Interviewer: A tryptophan on a helix stands out in this site, which belongs to a DUF721 domain-containing protein from Nitrospinota.

The target sequence, possibly just one domain of the protein, is: MDKKLKKSSGRNWSEIRSVLFRSLPDEIFSKENQEEWLVYHWNLVVGKEISGVSSIDKMSRGILHVRVKGKEWVPVLDRLKMKIIQEINSRAGEQLLNGIVFKAVA

The starting nanobody is: EVQLVESGGGVVQPGGSLRLSCAASGFTLRDYFMYWYRQAAGIERELIAAISLLGSTKYVDSVKGRFTISRDNSENTMYLQMNSLRAEDTGLYYCARARSPFPNGFGNGVVDSWGQGTLVTVSS

The predicted pose of the binder on its target:
């Protein structure tokens, strides 16, 4: 490994990027762009009613964390979970999500 | 079938302006991150401008303040307004579609569709 060319983060991101994503700047893979993509496709997949009572909290290790207004929605969303995962992964072109966790809030 | 068709290239003097268009068919343009790239002779294609799903824009430093990426979702068309053109802006300009902004995809977060390019020549 030639570290003289670049003092990267030490997490191999620049090596992975140079092999897989040549010519894409770091801002393309920014957290903001990823969150925007997830919010956009969540809303398309779940529809207007559900998007009005839910919001994406974060994604960590392939698990999408979603806040839900009203605990009565959790059973509904749990039944739809696998279909939602399948649709979002199809839109991403890869196995982006491994699961969804719903957290009821006020 | 997915197609991207660039147009609007031509010959212009330094300081001049051009507006490039990228007509998309076979998909809904607003569902994707969309990019403009350029390629000068003898070098790799370089990303110069990007527009996100919600319309947020990003530019490389060499074109900031001179170029503006935009889109018209009703016409399924993306644009690049290029002002204050310089000789170093000469090159082949491509529009591009990306499926997602996540780095762990095999076809990537990377461009999965390209246009054929439109030539811009800035010459005195």
């Amino acid at each position: 490994m030639d570290k003289k060319l670049k003092k990267s983060s030490g997490r191999n991101w620049s090596e992975i990027r140079s092999v897989l994503f040549r010519s894409l700047p770091d801002e393309i893979f920014s957290k903001e762009n990823q969150e925007e993509w997830l919010v956009y496709h969540w809303n398309l997949v779940v529809g207007k009613e559900i998007s009005g009572v839910s919001s994406i909290d974060k994604m960590s290790r392939g698990i999408l964390h979603v806040r839900v207004k009203g605990k009565e929605w959790v059973p509904v969303l749990d039944r739809l979970k696998m279909k939602i995962i399948q649709e979002i992964n199809s839109r991403a072109g890869e196995q982006l999500l491994n699961g969804i966790v719903f957290k009821a809030v006020a | 079938e997915v197609q991207l068709v660039e147009s609007g290239g031509g010959v212009v003097q330094p300081g001049g302006s051009l507006r490039l268009s990228c007509a998309a068919s076979g998909f809904t343009l607003r569902d994707y991150f969309m990019y403009w790239y350029r390629q000068a002779a003898g070098i790799e294609r370089e990303l110069i401008a990007a527009i996100s799903l919600l319309g947020s824009t990003k530019y490389v430093d060499s074109v900031k303040g001179r170029f503006t990426i935009s889109r018209d979702n009703s016409e399924n068309t993306m644009y690049l307004q290029m002002n204050s053109l310089r000789a170093e802006d000469t090159g082949l300009y491509y529009c591009a579609r990306a499926r997602s902004p996540f780095p762990n995809g095999f076809g990537n977060g990377v461009v999965d569709s390209w246009g054929q390019g439109t030539l811009v020549t800035v010459s005195s």

How does the binder meet that tryptophan?

Designer: All three CDR loops reach it. With residues numbered sequentially along each chain, not by an antibody scheme, it is target Trp37, and binder Phe33, Leu53, Ser100 and Pro101 lie against it. Every structure and change in binding here is a computer model's prediction, not an observation.

Interviewer: The first mutant combines Pro103Gly and Asn104Ser in the binder's CDR3. What happens?

Designer: Pro103 rests on target Phe29, and Asn104 only grazes target Glu94. Predicted affinity falls sharply, and the model cannot place the mutant reliably. Glycine probably both loosens the loop and removes a hydrophobic contact, but this pair cannot separate the two substitutions. The starting design remains the parent, the best so far, from which the next mutant is made.

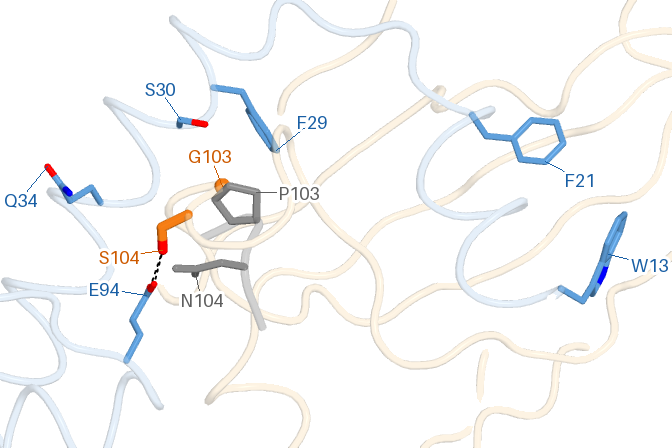
Pro103Gly and Asn104Ser near target Phe29, Gln34 and Glu94, with old side chains gray, new ones orange and target residues blue. Dashes in these pictures mark polar contacts in a single prediction; the discussion ignores those that don't recur across predictions.

Interviewer: What about Ser56Arg, in CDR2?

Designer: Ser56 has no lasting contact with the target. The mutant is expected to be a stronger binder and becomes the parent. Arg56 lies against target Glu32, forms salt bridges with Glu32 and Glu36, and hydrogen bonds to Asn33. Its long, positive side chain seems to reach an acidic patch that serine cannot. Binder Val110 also gains contact with target Ile28 and Phe29.

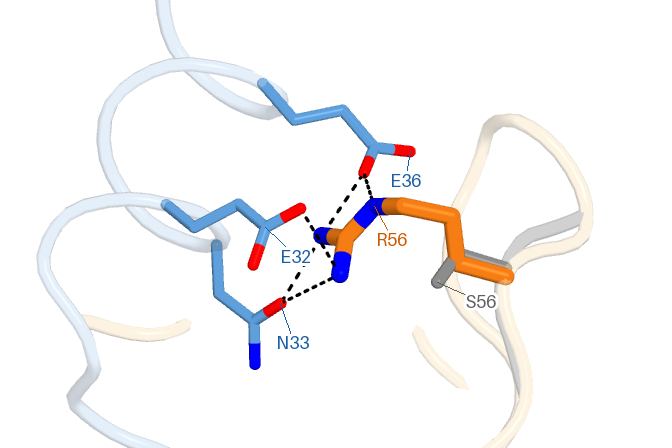
Ser56Arg with target Glu32, Asn33 and Glu36.

Interviewer: And Arg99Glu, in CDR3?

Designer: Arg99 has a backbone hydrogen bond with target Trp37 and leans on target Ala92. Predicted affinity falls a long way. No dependable complex emerges, so the reason is uncertain: the reversed charge may be unwelcome, or the loop may need arginine to keep its shape.

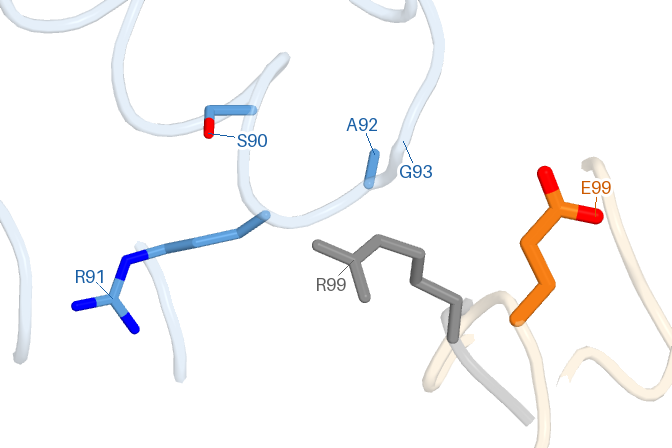
Arg99Glu overlaid on the parent's pose, near target Arg91, Ala92 and Gly93.

Interviewer: How does Ser52Asn fare?

Designer: This CDR2 serine hydrogen bonds to target Glu36. The mutant is expected to be a weaker binder. Asparagine keeps that bond and presses against Glu36, but binder Leu53 loses its backbone bond to the same glutamate. Arg56 also loses its bond to target Asn33, and Val110 its contact with target Ile28. The larger side chain probably disturbs a closely fitted network.

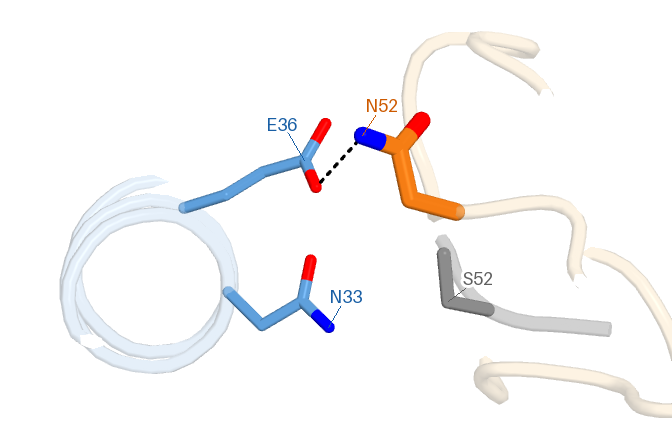
Ser52Asn beside target Asn33 and Glu36.

Interviewer: What does Val110Pro do?

Designer: Val110, in CDR3, sits against target Ile28 and Phe29. Predicted affinity rises, so Pro110 joins Arg56 in the parent. Proline touches the same residues, which means the contacts alone do not explain the gain. Its ring may hold the loop in a suitable shape while still covering the hydrophobic patch.

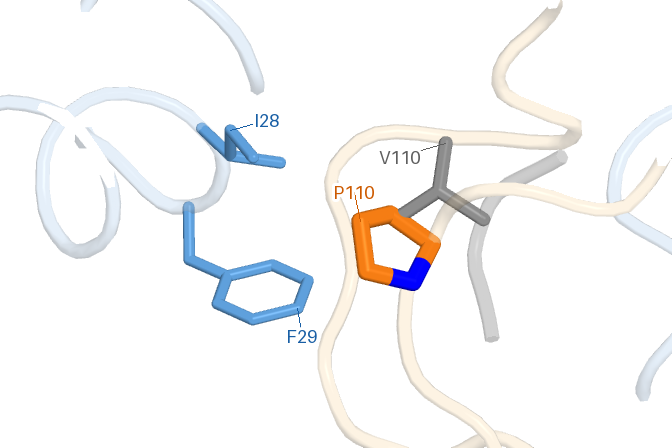
Val110Pro with target Ile28 and Phe29.

Interviewer: Suppose Arg56Lys comes together with Arg99Glu.

Designer: Arg56 engages target Glu32, Asn33 and Glu36, while Arg99 now only brushes target Arg91, Ala92 and Gly93. This mutant is expected to be a much weaker binder, and its position on the target is unresolved. Arg99Glu alone has a similar effect on the previous parent and could account for this, so we learn little about lysine.

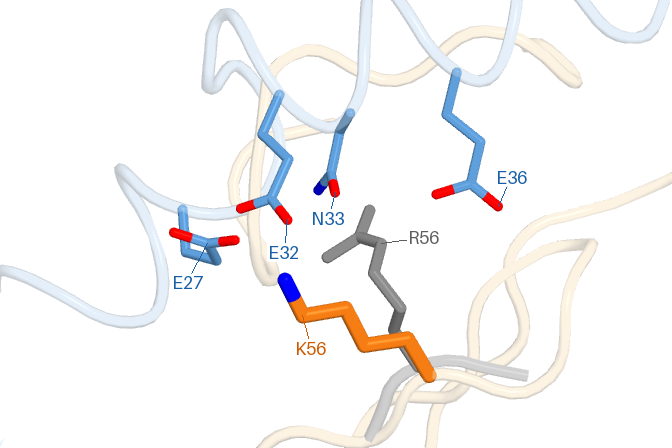
Arg56Lys overlaid on the parent's pose, near target Glu32, Asn33 and Glu36.

Interviewer: What about Ser100Met, in CDR3?

Designer: Ser100 is tucked against target Trp37 and Ala92. There is a large fall in predicted affinity, with no trustworthy bound structure. Methionine can suit an aromatic neighbor, but here there is probably room only for a small side chain.

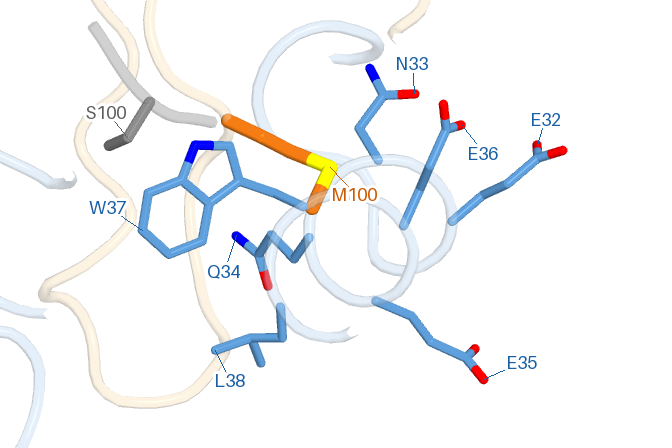
Ser100Met overlaid on the parent's pose, beside the target stretch from Glu32 to Leu38.

Interviewer: And Gly105Leu, further along that loop?

Designer: Gly105 makes a backbone hydrogen bond to target Glu94. Predicted affinity falls. Leucine contacts target Lys7 instead, and the binder shifts. Despite some new packing elsewhere, binder Asp31 loses contacts with target Tyr40 and His41, binder Tyr35 leaves target Ile28, and binder Asp61 approaches the like charge of target Glu27. Accommodating leucine seems to cost contacts across the interface.

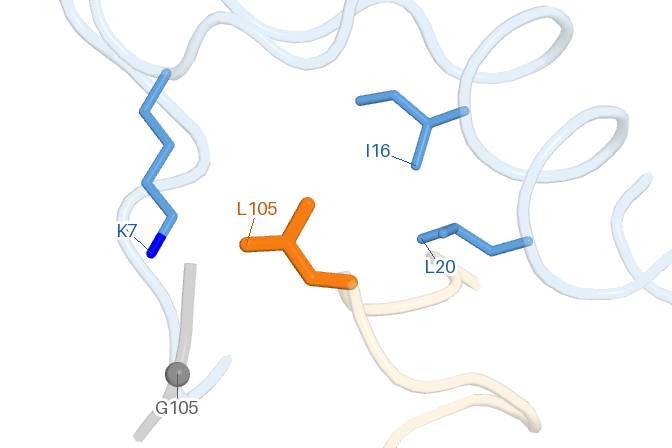
Gly105Leu near target Lys7, Ile16 and Leu20, with the parent overlaid on the mutant's pose.

Interviewer: How about Phe102Ile with Pro110Tyr?

Designer: Both are in CDR3. Phe102 nestles among target Gln34, Trp37, Leu38, Met59 and Leu96, and Pro110 covers target Ile28 and Phe29. Predicted affinity falls steeply, and the model finds no convincing arrangement. Isoleucine may underfill that largely hydrophobic pocket, or tyrosine may crowd the other patch, but neither is tested alone.

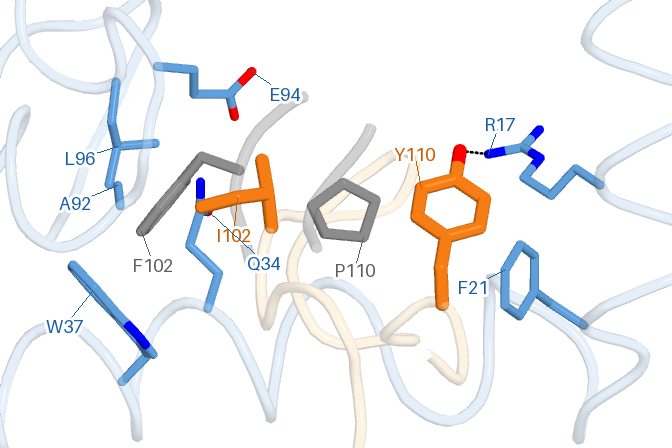
The Phe102Ile and Pro110Tyr mutant with target Phe21, Gln34, Trp37 and Leu96.

Interviewer: What comes of Leu53Phe, in CDR2?

Designer: Leu53 fits against target Glu36, Trp37 and Tyr40, with a backbone hydrogen bond to Glu36. The mutant is expected to be a far weaker binder and cannot be placed with confidence. A rigid ring is probably the wrong shape for this space, even with aromatic neighbors.

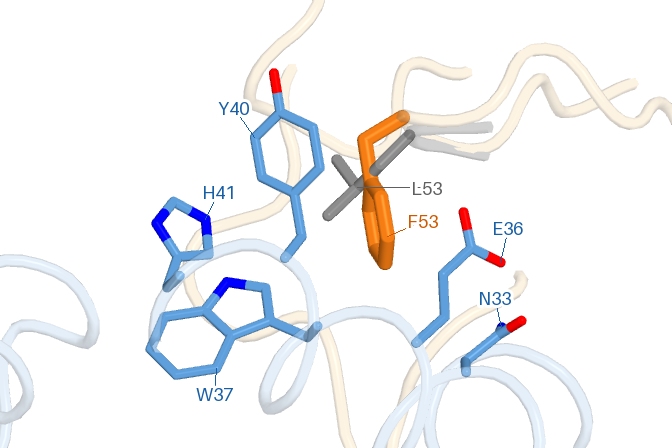
Leu53Phe overlaid on the parent's pose, near target Glu36, Trp37 and Tyr40.

Interviewer: What if Lys58Tyr is paired with Pro110Met?

Designer: Lys58, in CDR2, forms a salt bridge with target Glu27, and Pro110 lies on target Ile28 and Phe29. Predicted affinity falls. In a shifted pose, Tyr58 touches target Glu27 and Ile28 and hydrogen bonds to Asn33, while Met110 finds no steady partner. Tyrosine's new contacts apparently do not make up for losing both the salt bridge and the proline, though each substitution's share is unknown.

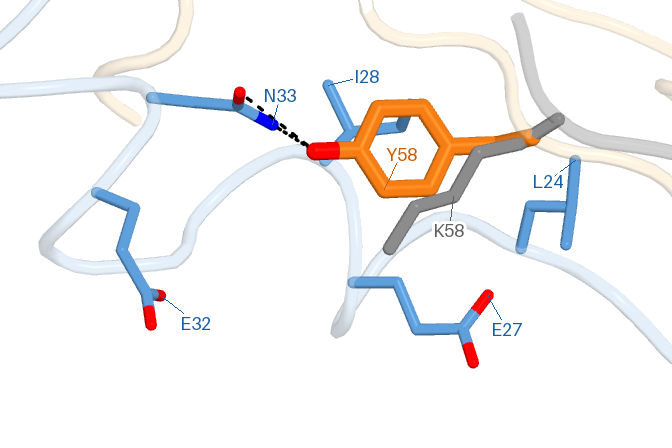
Lys58Tyr with target Glu27, Ile28 and Asn33.

Interviewer: What does the model make of Arg99Ser?

Designer: The parent's Arg99 makes only glancing contact with target Arg91, Ala92 and Gly93. Predicted affinity falls greatly, leaving no reliable complex. Since neutral serine suffers as glutamate does, an added negative charge cannot be the whole explanation. Arginine may support the CDR3 conformation, but its sparse target contacts do not tell us.

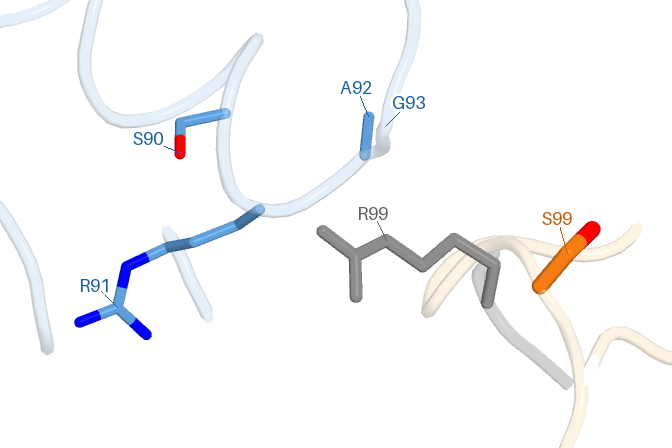
Arg99Ser overlaid on the parent's pose, near target Arg91, Ala92 and Gly93.

Interviewer: And Leu54Glu together with Phe102Arg?

Designer: Leu54, in CDR2, touches target Glu36 and bonds to it through the backbone, while Phe102 occupies the pocket by target Leu38, Met59 and Leu96. The mutant is expected to be a much weaker binder. Glu54 keeps the backbone bond but puts a negative charge beside Glu36. Arg102 is out of the pocket, just skimming target Phe29. The binder shifts, and its Pro101 loses a backbone bond to target Gln34. Repulsion, the vacated pocket or both could be responsible.

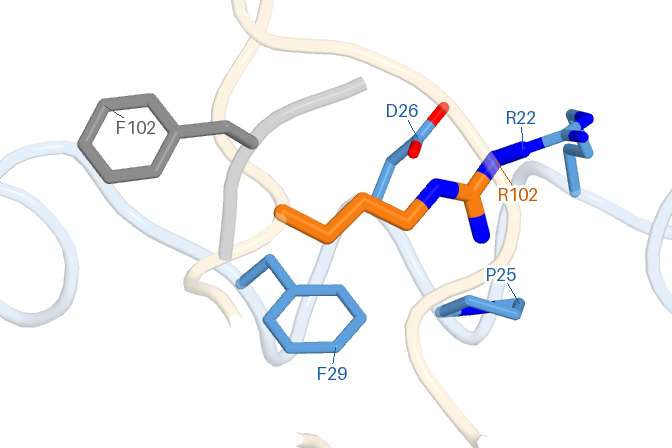
Phe102Arg near target Arg22, Asp26 and Phe29, with the parent overlaid on the mutant's pose.

Interviewer: In CDR1, what happens with Phe33Lys?

Designer: Binder Phe33 lies against target Asn33 and Trp37. Predicted affinity falls heavily, and the binding geometry becomes uncertain. A flexible, charged chain is probably a poor substitute for a flat ring next to the tryptophan.

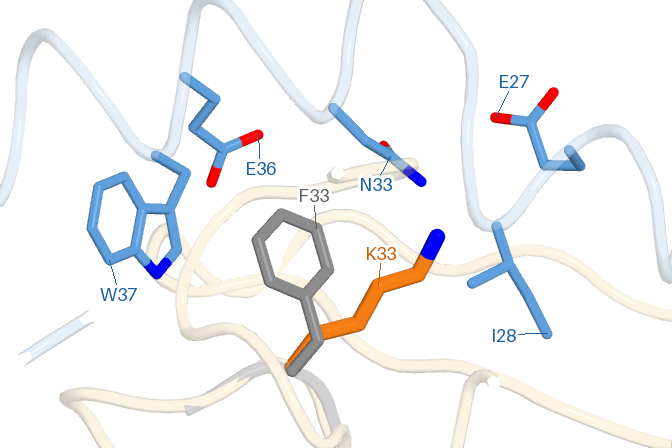
Phe33Lys overlaid on the parent's pose, near target Asn33, Glu36 and Trp37.

Interviewer: Back in CDR3, how does Pro103Glu do?

Designer: Pro103 contacts the ring of target Phe29. This mutant is expected to be a far weaker binder, with no clear placement on the target. Glutamate frees the backbone and offers a charge to a nonpolar surface, and either could be costly.

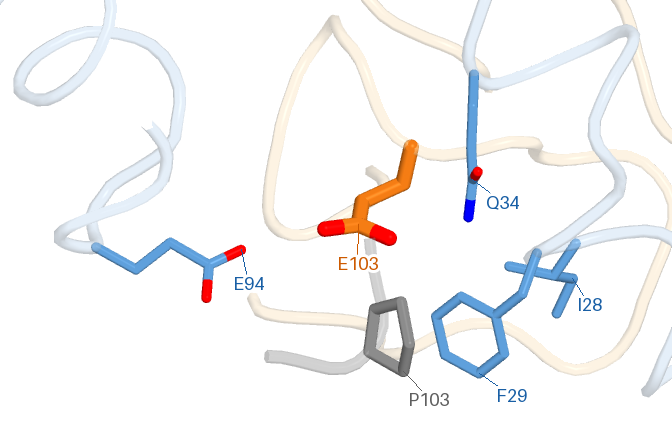
Pro103Glu overlaid on the parent's pose, near target Ile28, Phe29 and Glu94.

Interviewer: What about Leu29Ile with Asn104Ser?

Designer: Binder Leu29, in CDR1, has no persistent target contact, and Asn104 hardly reaches target Glu94. Predicted affinity rises, and both substitutions enter the parent. Ile29 still has no steady partner, but Ser104 and binder Asn108 now hydrogen bond to Glu94. Binder Asp31 gains a salt bridge with target Arg91, and Lys58 meets target Leu24, although Phe102 loses contact with target Trp37 and Pro110 with target Phe29.

The shorter serine may let the loop settle against Glu94, but Ile29 could contribute by adjusting CDR1. The result also points to Pro103Gly as the likelier problem in the first mutant.

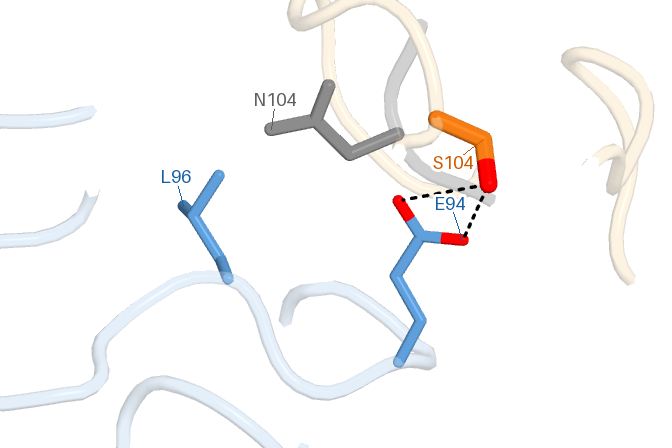
Asn104Ser with target Glu94 and Leu96.

Interviewer: What is the effect of Tyr59Met in the binder?

Designer: This CDR2 tyrosine only grazes target Leu24. Predicted affinity falls. Methionine touches Leu24 just as lightly, so the local contact does not explain it. Phe102 and Pro110 regain their lost contacts, but the Asp31 salt bridge disappears, as do hydrogen bonds from Ser104 to target Glu94 and from Arg99 to the backbone of target Gly93. The effect may therefore be indirect.

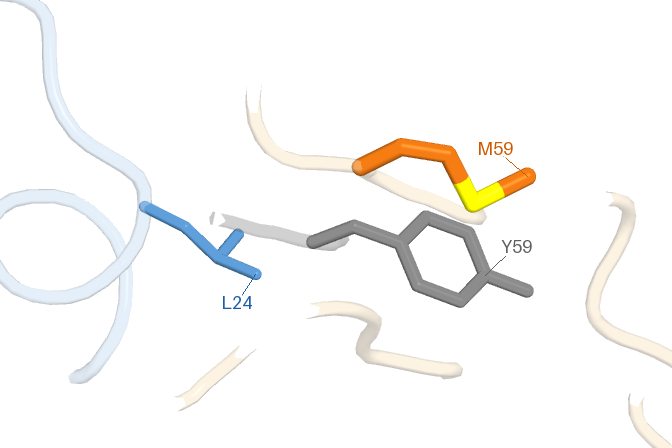
Tyr59Met beside target Leu24.

Interviewer: And Pro103Met?

Designer: Pro103 still rests on target Phe29. Predicted affinity falls sharply. Methionine keeps that contact, yet binder Asp31, Arg99 and Asn108 lose their polar links to target Arg91, Gly93 and Glu94, respectively. Taken with the glutamate and glycine mutants, this suggests that hydrophobicity is not enough and that proline's grip on the backbone matters.

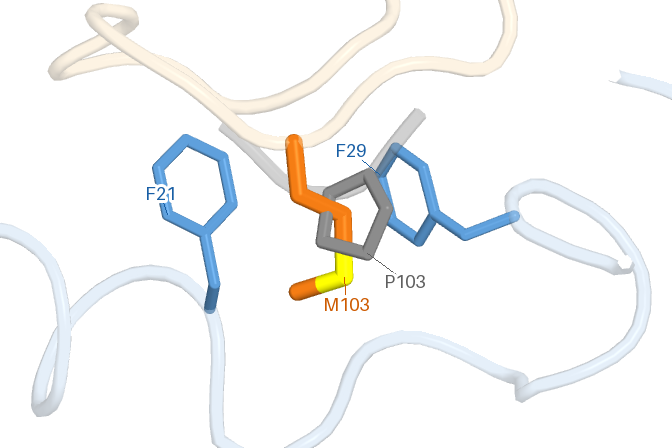
Pro103Met near target Phe21 and Phe29, with the parent overlaid on the mutant's pose.

Interviewer: How does Asp31Met turn out?

Designer: In CDR1, Asp31 touches and hydrogen bonds to target Tyr40, has a backbone bond with His41 and forms the salt bridge with Arg91. The mutant is expected to be a much weaker binder. Methionine lies against target Tyr40 and Leu44 but makes none of those polar bonds, and binder Lys58, Arg99 and Ser100 lose contacts too. This spot appears to reward a negative hydrogen bond acceptor over a nonpolar chain.

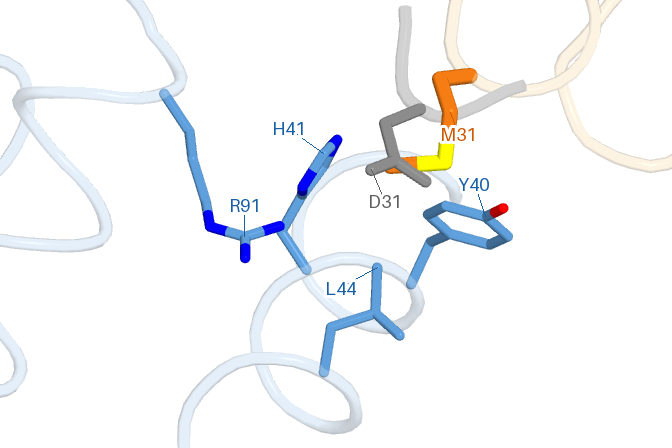
Asp31Met with target Tyr40, His41, Leu44 and Arg91.

Interviewer: Which design ranks highest overall?

Designer: The one carrying Leu29Ile, Ser56Arg, Asn104Ser and Val110Pro, which is expected to be a much stronger binder than the starting nanobody.

Its sequence is: EVQLVESGGGVVQPGGSLRLSCAASGFTIRDYFMYWYRQAAGIERELIAAISLLGRTKYVDSVKGRFTISRDNSENTMYLQMNSLRAEDTGLYYCARARSPFPSGFGNGPVDSWGQGTLVTVSS

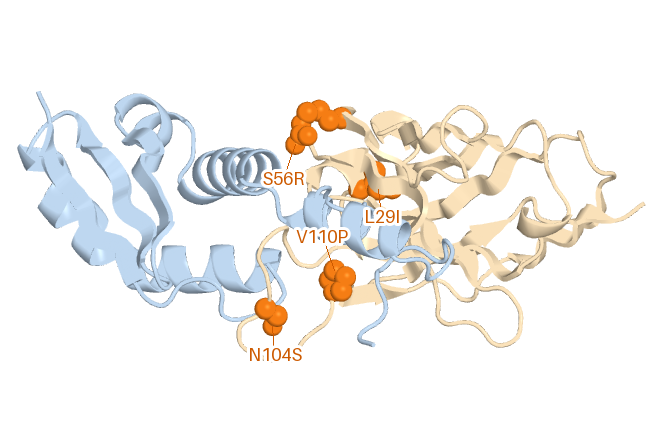
The whole final complex, with the target pale blue, the binder pale orange and the side chains that differ from the start as orange spheres.

Interviewer: So what does this target want from a binder?

Designer: The predictions favor a closely fitted, mostly nonpolar center. Around target Trp37, that means an aromatic ring at binder position 33, leucine at 53 and a small residue at 100, next to Pro101. Binder Phe102 fills the pocket by target Leu38, Met59 and Leu96, though it is only ever changed alongside another residue. Prolines are favored at 103 and 110, facing target Phe29 and Ile28.

Around that center, they favor complementary polar groups: Arg56 for target Glu32 and Glu36, a compact Ser52 for Glu36, and Asp31 for target Tyr40 and Arg91. With less certainty, because the evidence comes from paired substitutions, they favor Lys58 for target Glu27 and Ser104 for target Glu94.

They disfavor extra bulk at binder positions 52, 53, 100 and 105, charges at 33 and 103, and possibly a charge at 102 or an acid at 54. They also favor keeping Arg99 and Tyr59, a reminder that a residue with little target contact is not necessarily free to change.